# Side-chain swaps in an antibody Fv against MmoB/DmpM

Target, the monooxygenase component MmoB/DmpM from Kyrpidia tusciae: MNLKLDSGVLNGCGITMNDSEQARVIAEVMRTKPGVRVSEEPALINIDADRNLVFNMAELSEAMGSDFDVYQFQIEVTAYYGRMVVQDDQVILFANQEEAMKYYKG

Starting antibody Fv: VH: EVKLVESGGDLVKPGGSLKLSCAASGFTFSFFFMSWVRQTPDKRLEWVATILQSGKTTYYPDSVKGRFTISRDNAKNTLYLQIDSLKSEDTAIYFCAREVLFEGMEYWGQGTSVTVSS VL: DIVMTQSPATLSVTPGDRVSLSCRASQTINNKLHWYQQKSHESPRLLIKFASELVSGIPSRFSGSGSGSDFTLSINSVEPEDVGVYYCQNYLSLPYTFGGGTKLEIK

The predicted pose of the binder on its target:
């Protein structure tokens, strides 16, 4: 953690994936979403947003042409930042911890 | 406090059936994935079932697929495991666990003992 | 299935010793490895998630390291209360498989 962050740098949320065929499909679907940034580095794919990211498994399954669930999604993710919420059919990341806490604080 | 209490373990004969229950309290049950993990007499741990929030999606390892059925009743805050066609290798202590994908199984019950013997 | 191999099977130590417990996966699992402690007559207790993240409430003498297929749980100064069996778990993909355990005991 750098204590001297640039002014204007915003907290956000995001995932990092190893470059794979499924990760590339996820990236192409998410690239079309407003406010979502996709960056590709050697062997890595990053997907980031300022407020939240929603990964819908039905939408991803359609893009892949095969069934794709939250456990298969977890295989692709090697790191993330923000607060992650996993549900039956989607994975949501929030930059705001208070919004995420509505889904599993207990 | 998060609390999970298993019940229904018994001594049963091979080929029989048994239904285990896990009563949950201290958290919003319907927000969590739930799992069953068993511990055999040699102290080895084996995951045997997971059920997602709505109860519609379930997962099993090949060793129990077709014989074990996990289910949940979100109105009663209760998780179930139906075990059919019991075999001697099903002898174990069965734990229920609250699972959060990307976080793991932080909360476990105390276990209920199943013994399969002729 | 991903096979998790733990060594040693039993580790006998003196309080205050620094100890290391080994876990090897049969294939790469990146950092998706959890560690559990099970004391006598208790259920397993999650200690370390994702190879190195200490769970809230776990003493700081515990730490985890490694990635890929080789992982280590370390206790920098063993306490008598640490006696028990330690399990690693593949958390990359289903089926979530456990190692055979390392029993930690006091000489």
């Amino acid at each position: 953690m750098n204590l001297k962050l640039d002014s204007g740098v915003l907290n956000g949320c995001g995932i990092t994936m190893n470059d794979s065929e499924q990760a590339r499909v996820i990236a192409e679907v998410m690239r079309t979403k407003p406010g979502v940034r996709v960056s590709e580095e050697p062997a890595l794919i990053n997907i980031d947003a300022d407020r939240n990211l929603v990964f819908n498994m039905a939408e991803l399954s359609e893009a892949m042409g095969s069934d794709f669930d939250v456990y298969q999604f977890q295989i692709e993710v090697t790191a993330y930042y923000g607060r992650m919420v996993v549900q039956d059919d989607q994975v949501i990341l929030f930059a705001n911890q208070e919004e995420a806490m509505k889904y599993y604080k207990g | 406090e998060v609390k999970l209490v298993e019940s229904g373990g018994d001594l049963v004969k091979p080929g029989g059936s048994l239904k285990l229950s896990c009563a949950a309290s201290g958290f919003t049950f319907s927000f969590f994935f739930m799992s069953w993990v068993r511990q055999t007499p040699d102290k080895r741990l084996e995951w045997v079932a997971t059920i997602l929030q709505s109860g519609k999606t379930t997962y099993y390892p090949d060793s129990v697929k077709g014989r074990f059925t996990i289910s949940r009743d979100n109105a009663k805050n209760t998780l179930y495991l139906q075990i059919d066609s019991l075999k001697s290798e099903d002898t174990a202590i069965y734990f229920c666990a609250r699972e959060v994908l990307f976080e793991g199984m932080e909360y476990w019950g105390q276990g209920t003992s199943v013994t399969v013997s002729s | 299935d991903i096979v998790m191999t733990q060594s040693p099977a039993t580790l006998s130590v003196t309080p205050g010793d620094r100890v290391s417990l080994s876990c090897r996966a049969s294939q790469t699992i990146n950092n998706k490895l959890h560690w559990y402690q099970q004391k006598s007559h208790e259920s397993p207790r999650l200690l370390i998630k994702f190879a190195s993240e200490l769970v809230s409430g776990i003493p700081s003498r515990f730490s985890g390291s490694g990635s890929g297929s080789d992982f280590t749980l370390s206790i920098n100064s063993v306490e008598p209360e640490d006696v028990g069996v330690y399990y690693c778990q593949n958390y990359l993909s289903l089926p979530y498989t456990f190692g055979g355990g390392t029993k930690l005991e006091i000489k």

Numbering runs sequentially along each chain and follows no antibody scheme. The site combines a helical face of the target (V70, Y71, Q74, I75), nearby strand residues (Y80, M84, V86, Q87), two acidic loop residues (D69, D88) and a C-terminal patch around Y103 and Y104. In the starting model, CDR-H3 lies across the helix and strands, CDR-H2 meets the acids, CDR-H1 reaches from the helix to the C-terminus, and the light chain sits along the helix.

All structures and binding effects here are computed, and none has been measured. Each mutant is built on the best design so far and compared with it.

## CDR-H3 and CDR-L3 at the helix

The first mutant combines F to I at heavy-chain position 102 with L to F at light-chain position 94, and it comes out behind in the prediction. Heavy-chain F102 nestles among the target's F73, Q74, V77, Y80, M84 and V86, whereas isoleucine reaches only Q74 and M84. Light-chain position 94 touches target Y71 with either residue. An underfilled pocket is the likely cost, though the pairing prevents a firm attribution. Neither swap is kept.

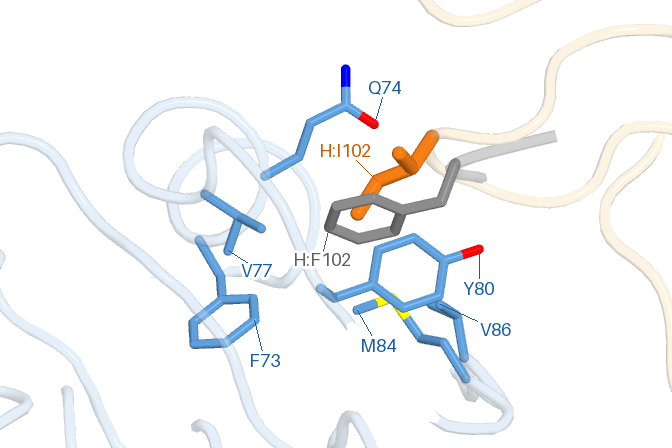
Heavy-chain F to I at position 102 near target F73, Q74, Y80 and M84, with the old side chain gray, the new one orange and target residues blue. Each close-up shows one of several predicted models, with close polar atoms joined by dashes; only those that persist from model to model count as bonds in the text.

## The heavy-chain loops, from the acids to the C-terminus

With L to K at heavy-chain position 52, computed binding goes up. Leucine only rests against the target's D88. Lysine keeps that contact, hydrogen bonds to the D88 backbone and forms a salt bridge with target D69, while heavy-chain F33 also gains contact with D88. A long, positive side chain plausibly suits this acidic spot better than a hydrocarbon. This becomes the best design so far.

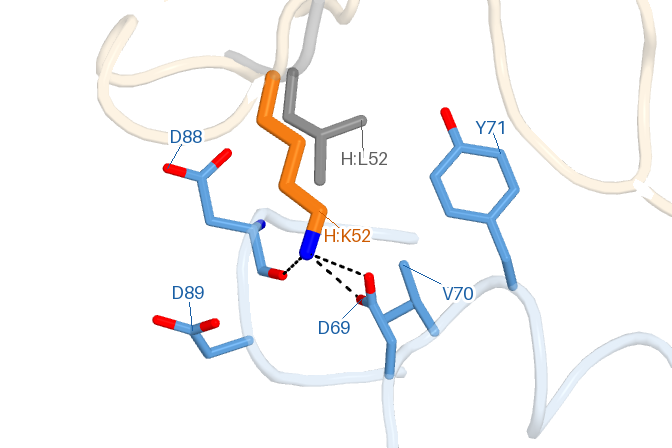
Heavy-chain L to K at position 52, with target D69, Y71 and D88.

Swapping F to M at heavy-chain position 31 leaves predicted binding essentially unchanged. Both residues lie against target Y103, so an aromatic ring seems optional here. Heavy-chain Q53 picks up a hydrogen bond to the target's V86 backbone without evident benefit, and F31 stays.

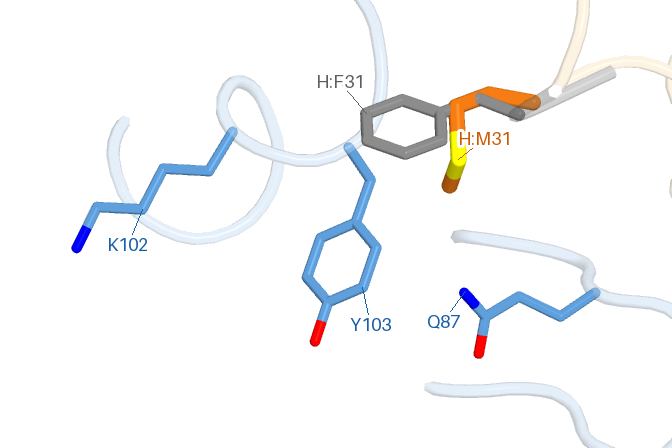
Heavy-chain F to M at position 31, with target Q87, K102 and Y103.

Two heavy-chain swaps together, K to R at position 56 and V to E at position 100, improve predicted binding. K56 has no persistent partner, but arginine forms a salt bridge with target D88. V100 leans on target Y104, which glutamate only grazes. Elsewhere, heavy-chain E99 gains a hydrogen bond to target Y71, and light-chain Y96 trades its contact with Y71 for a hydrogen bond to target Q74, whose bond with the light-chain Y91 backbone is lost. The salt bridge is an appealing explanation, but neither swap is tested alone. Both carry forward.

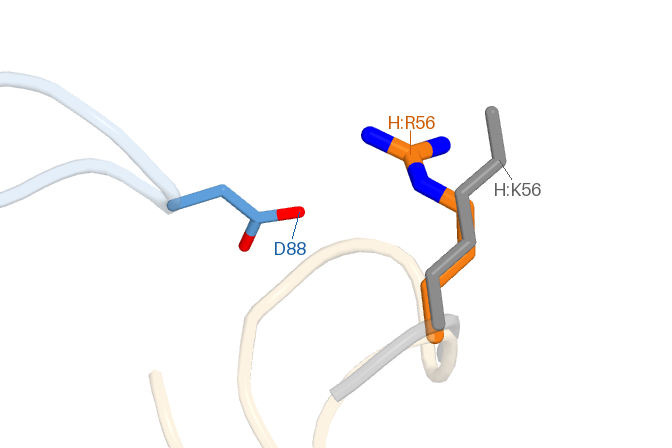
Heavy-chain K to R at position 56, with target D88.

## The aromatic residues around target Y71

Y to K at light-chain position 96 is predicted to be very harmful. The tyrosine's hydrogen bond to target Q74 disappears, and lysine settles against target Y71. Heavy-chain F33 also loses touch with the target's Q87 and D88. A flexible, charged chain probably substitutes poorly for a rigid ring with a well-placed hydroxyl, and Y96 is retained.

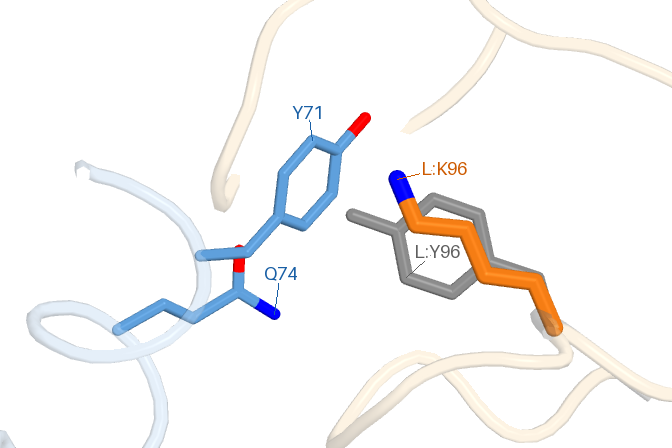
Light-chain Y to K at position 96, with target Y71 and Q74.

For F to I at heavy-chain position 33, computed binding goes down. Phenylalanine spans the target's V70, Y71, V86, Q87 and D88, while isoleucine just brushes Y71 and V86. Heavy-chain Q53 also loses a hydrogen bond to the D88 backbone. Hydrophobicity alone appears insufficient without the ring's reach, so F33 stays.

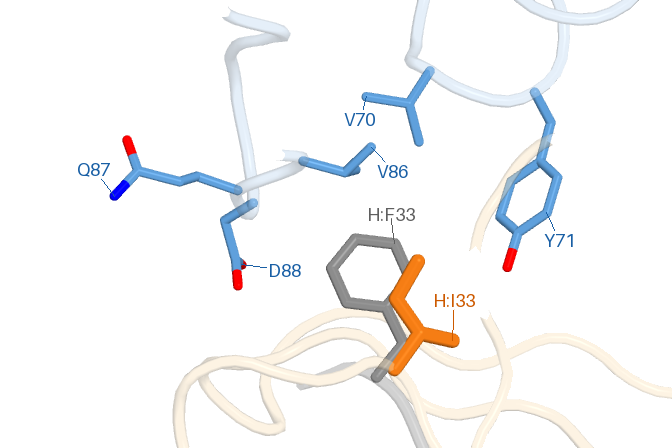
Heavy-chain F to I at position 33, with target V70, Y71, V86, Q87 and D88.

## The D88 loop and the CDR-H3 pocket

The mutant with S to I at heavy-chain position 54 comes out far behind in the prediction. Serine hydrogen bonds to target D88 through both its backbone and its side chain, whereas isoleucine merely sits against it. Heavy-chain Q53 loses its backbone bond to D88 too, and heavy-chain F33 loses contact with target Q87 and D88. This suggests that serine supports a wider local network. The swap is dropped.

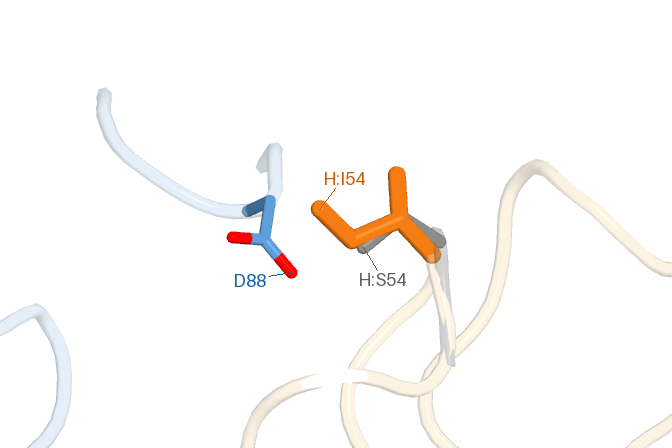
Heavy-chain S to I at position 54, with target D88.

Pairing S to Y at heavy-chain position 54 with Y to N at heavy-chain position 59 sharply reduces predicted binding. Y54 has a hydroxyl, but it hardly meets target D88 and makes neither of serine's bonds. N59 gives up the tyrosine's hydrogen bond to target D69 and most of its contact with target Y71. Either change could contribute, and neither is kept.

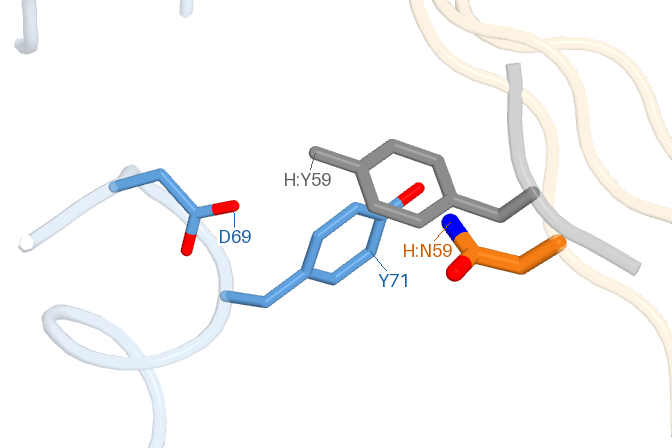
Heavy-chain Y to N at position 59, with target D69 and Y71.

F to W at heavy-chain position 102 is predicted to be harmful. Tryptophan still meets the target's Q74, V77, Y80 and M84, but loses the contact with target F73 and the backbone hydrogen bond to Q74. Together with the isoleucine mutant, this suggests a pocket that prefers phenylalanine's size and shape. F102 remains.

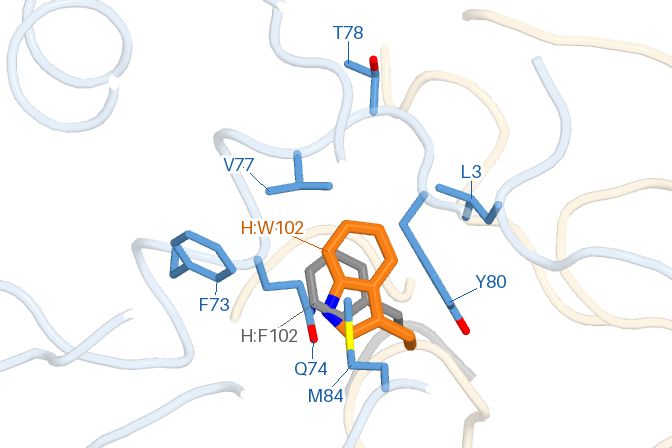
Heavy-chain F to W at position 102, with target F73, Q74, V77, Y80 and M84.

With S to A at heavy-chain position 54, computed binding drops steeply. Alanine makes no lasting target contact, and the neighbouring losses at heavy-chain Q53 and F33 recur. Since alanine is smaller than serine, crowding cannot explain all the results at this position. The common thread appears to be the missing hydrogen bonds to target D88, and serine stays.

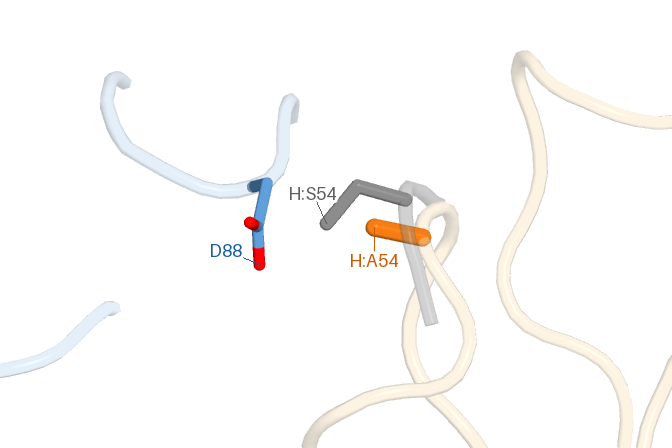
Heavy-chain S to A at position 54, with target D88.

## CDR-L3 with CDR-H1 and CDR-H2

Combining F to Y at heavy-chain position 27 with S to N at light-chain position 93 is predicted to be harmless, though no help. F27 only skims the target's K105 and G106, and tyrosine finds no regular partner. Light-chain position 93 touches target I75 either way. Little changes at the interface, and the pair is not adopted.

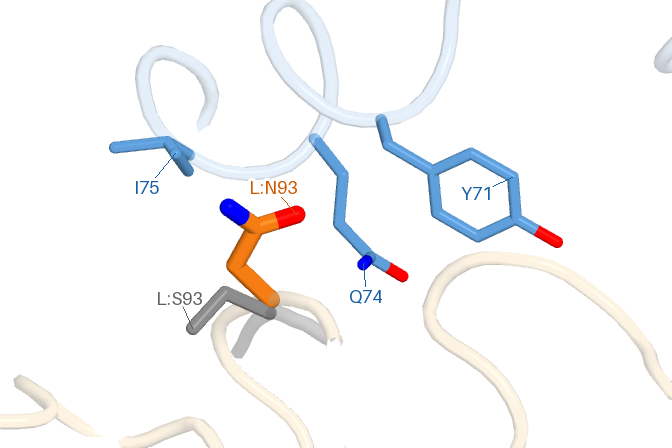
Light-chain S to N at position 93, with target Y71, Q74 and I75.

Y to R at heavy-chain position 59 plus L to R at light-chain position 92 puts the design far behind in the prediction. R59 turns the hydrogen bond with target D69 into a salt bridge and still touches target Y71. R92, however, loses leucine's backbone hydrogen bond to target Q74 and most of its contact with target I75. Heavy-chain E99 also loses its bond to Y71. The swaps cannot be judged separately, but a new salt bridge evidently guarantees nothing. Both are discarded.

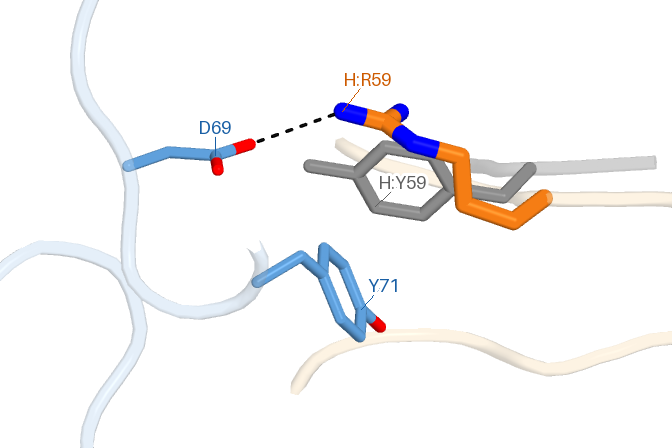
Heavy-chain Y to R at position 59, with target D69 and Y71.

Y to F at light-chain position 96 reduces predicted binding. Without the hydroxyl, the ring cannot hydrogen bond to target Q74 and lies against target Y71 instead. The salt bridge from heavy-chain K52 to target D69 also goes. Lysine at position 96 costs more, which suggests that both the ring and the hydroxyl contribute. Y96 stays.

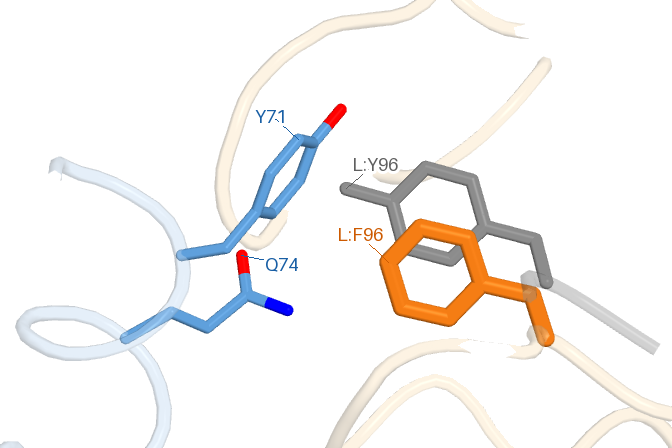
Light-chain Y to F at position 96, with target Y71 and Q74.

## CDR-H3 and CDR-L2

L to H at heavy-chain position 101 comes out ahead in the prediction. Leucine contacts the target's V70, Y71, Q74 and V86. Histidine instead lies against target V85, V86 and Y104 and hydrogen bonds to the V86 backbone. Heavy-chain F102 takes over contact with V70, Y71 and V86, giving up target F73 and its backbone bond to Q74, while heavy-chain E99 loses its bond to Y71. The gain plausibly comes from a ring that can both pack and satisfy a strand's backbone, with its neighbour filling the vacated space. This is now the best design so far.

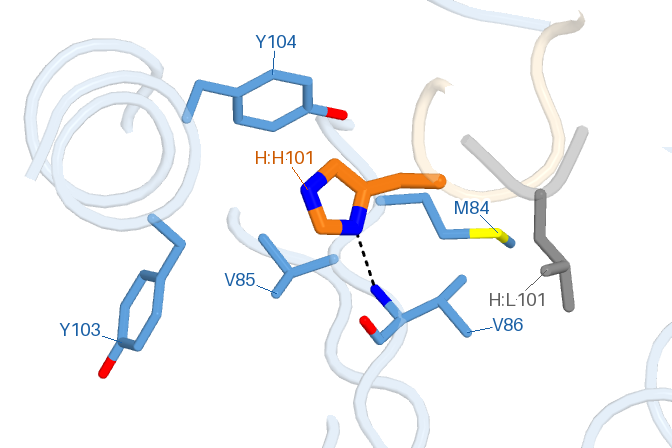
Heavy-chain L to H at position 101, with target V85, V86 and Y104 and the old binder laid onto the new pose.

After E to D at light-chain position 53, predicted binding is about the same. Either acid makes only glancing contact with target N2, so shortening it probably matters little. E53 is retained.

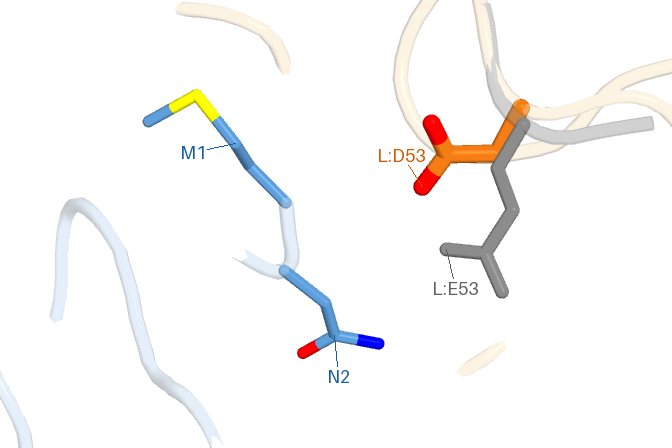
Light-chain E to D at position 53, with target M1 and N2.

## What the predictions favor at this site

The best design overall carries four heavy-chain swaps: L to K at position 52, K to R at 56, V to E at 100 and L to H at 101. It comes out far ahead of the start in the prediction, and its interface is modelled with confidence.

Final sequence: VH: EVKLVESGGDLVKPGGSLKLSCAASGFTFSFFFMSWVRQTPDKRLEWVATIKQSGRTTYYPDSVKGRFTISRDNAKNTLYLQIDSLKSEDTAIYFCAREEHFEGMEYWGQGTSVTVSS VL: DIVMTQSPATLSVTPGDRVSLSCRASQTINNKLHWYQQKSHESPRLLIKFASELVSGIPSRFSGSGSGSDFTLSINSVEPEDVGVYYCQNYLSLPYTFGGGTKLEIK

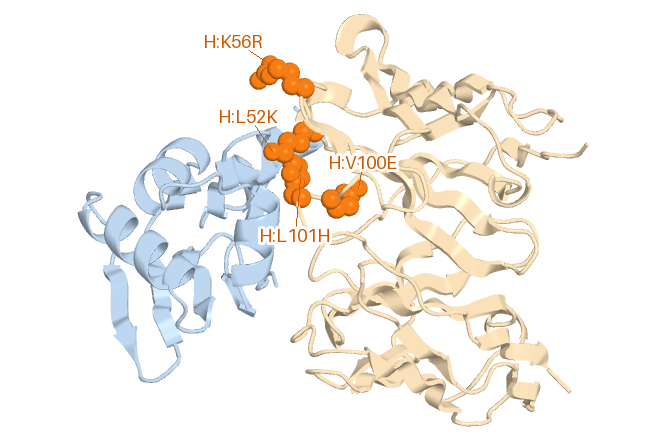
The whole final complex, with the target pale blue, the binder pale orange and side chains that differ from the start as orange spheres.

At the target's D69 and D88, the predictions favor positive side chains at heavy-chain position 52 and probably 56, although R56 is only tested alongside E100. Heavy-chain position 54 wants serine, a small hydrogen-bonding partner for D88.

Across the target's V70, Y71, M84 and V86, they favor phenylalanines at heavy-chain positions 33 and 102, with histidine at 101 bonding to the strand backbone. Target Q74 is best served by tyrosine at light-chain position 96. Heavy-chain Y59 and light-chain L92 are sensible to keep, though the evidence comes only from paired swaps.

Heavy-chain positions 27 and 31 and light-chain positions 53 and 93 appear to tolerate similar residues. The predictions argue against removing the hydroxyls at heavy-chain 54 and light-chain 96, resizing the central phenylalanines, or adding positive charge along the target's helix on the assumption that what suits the acidic loops will suit the whole site.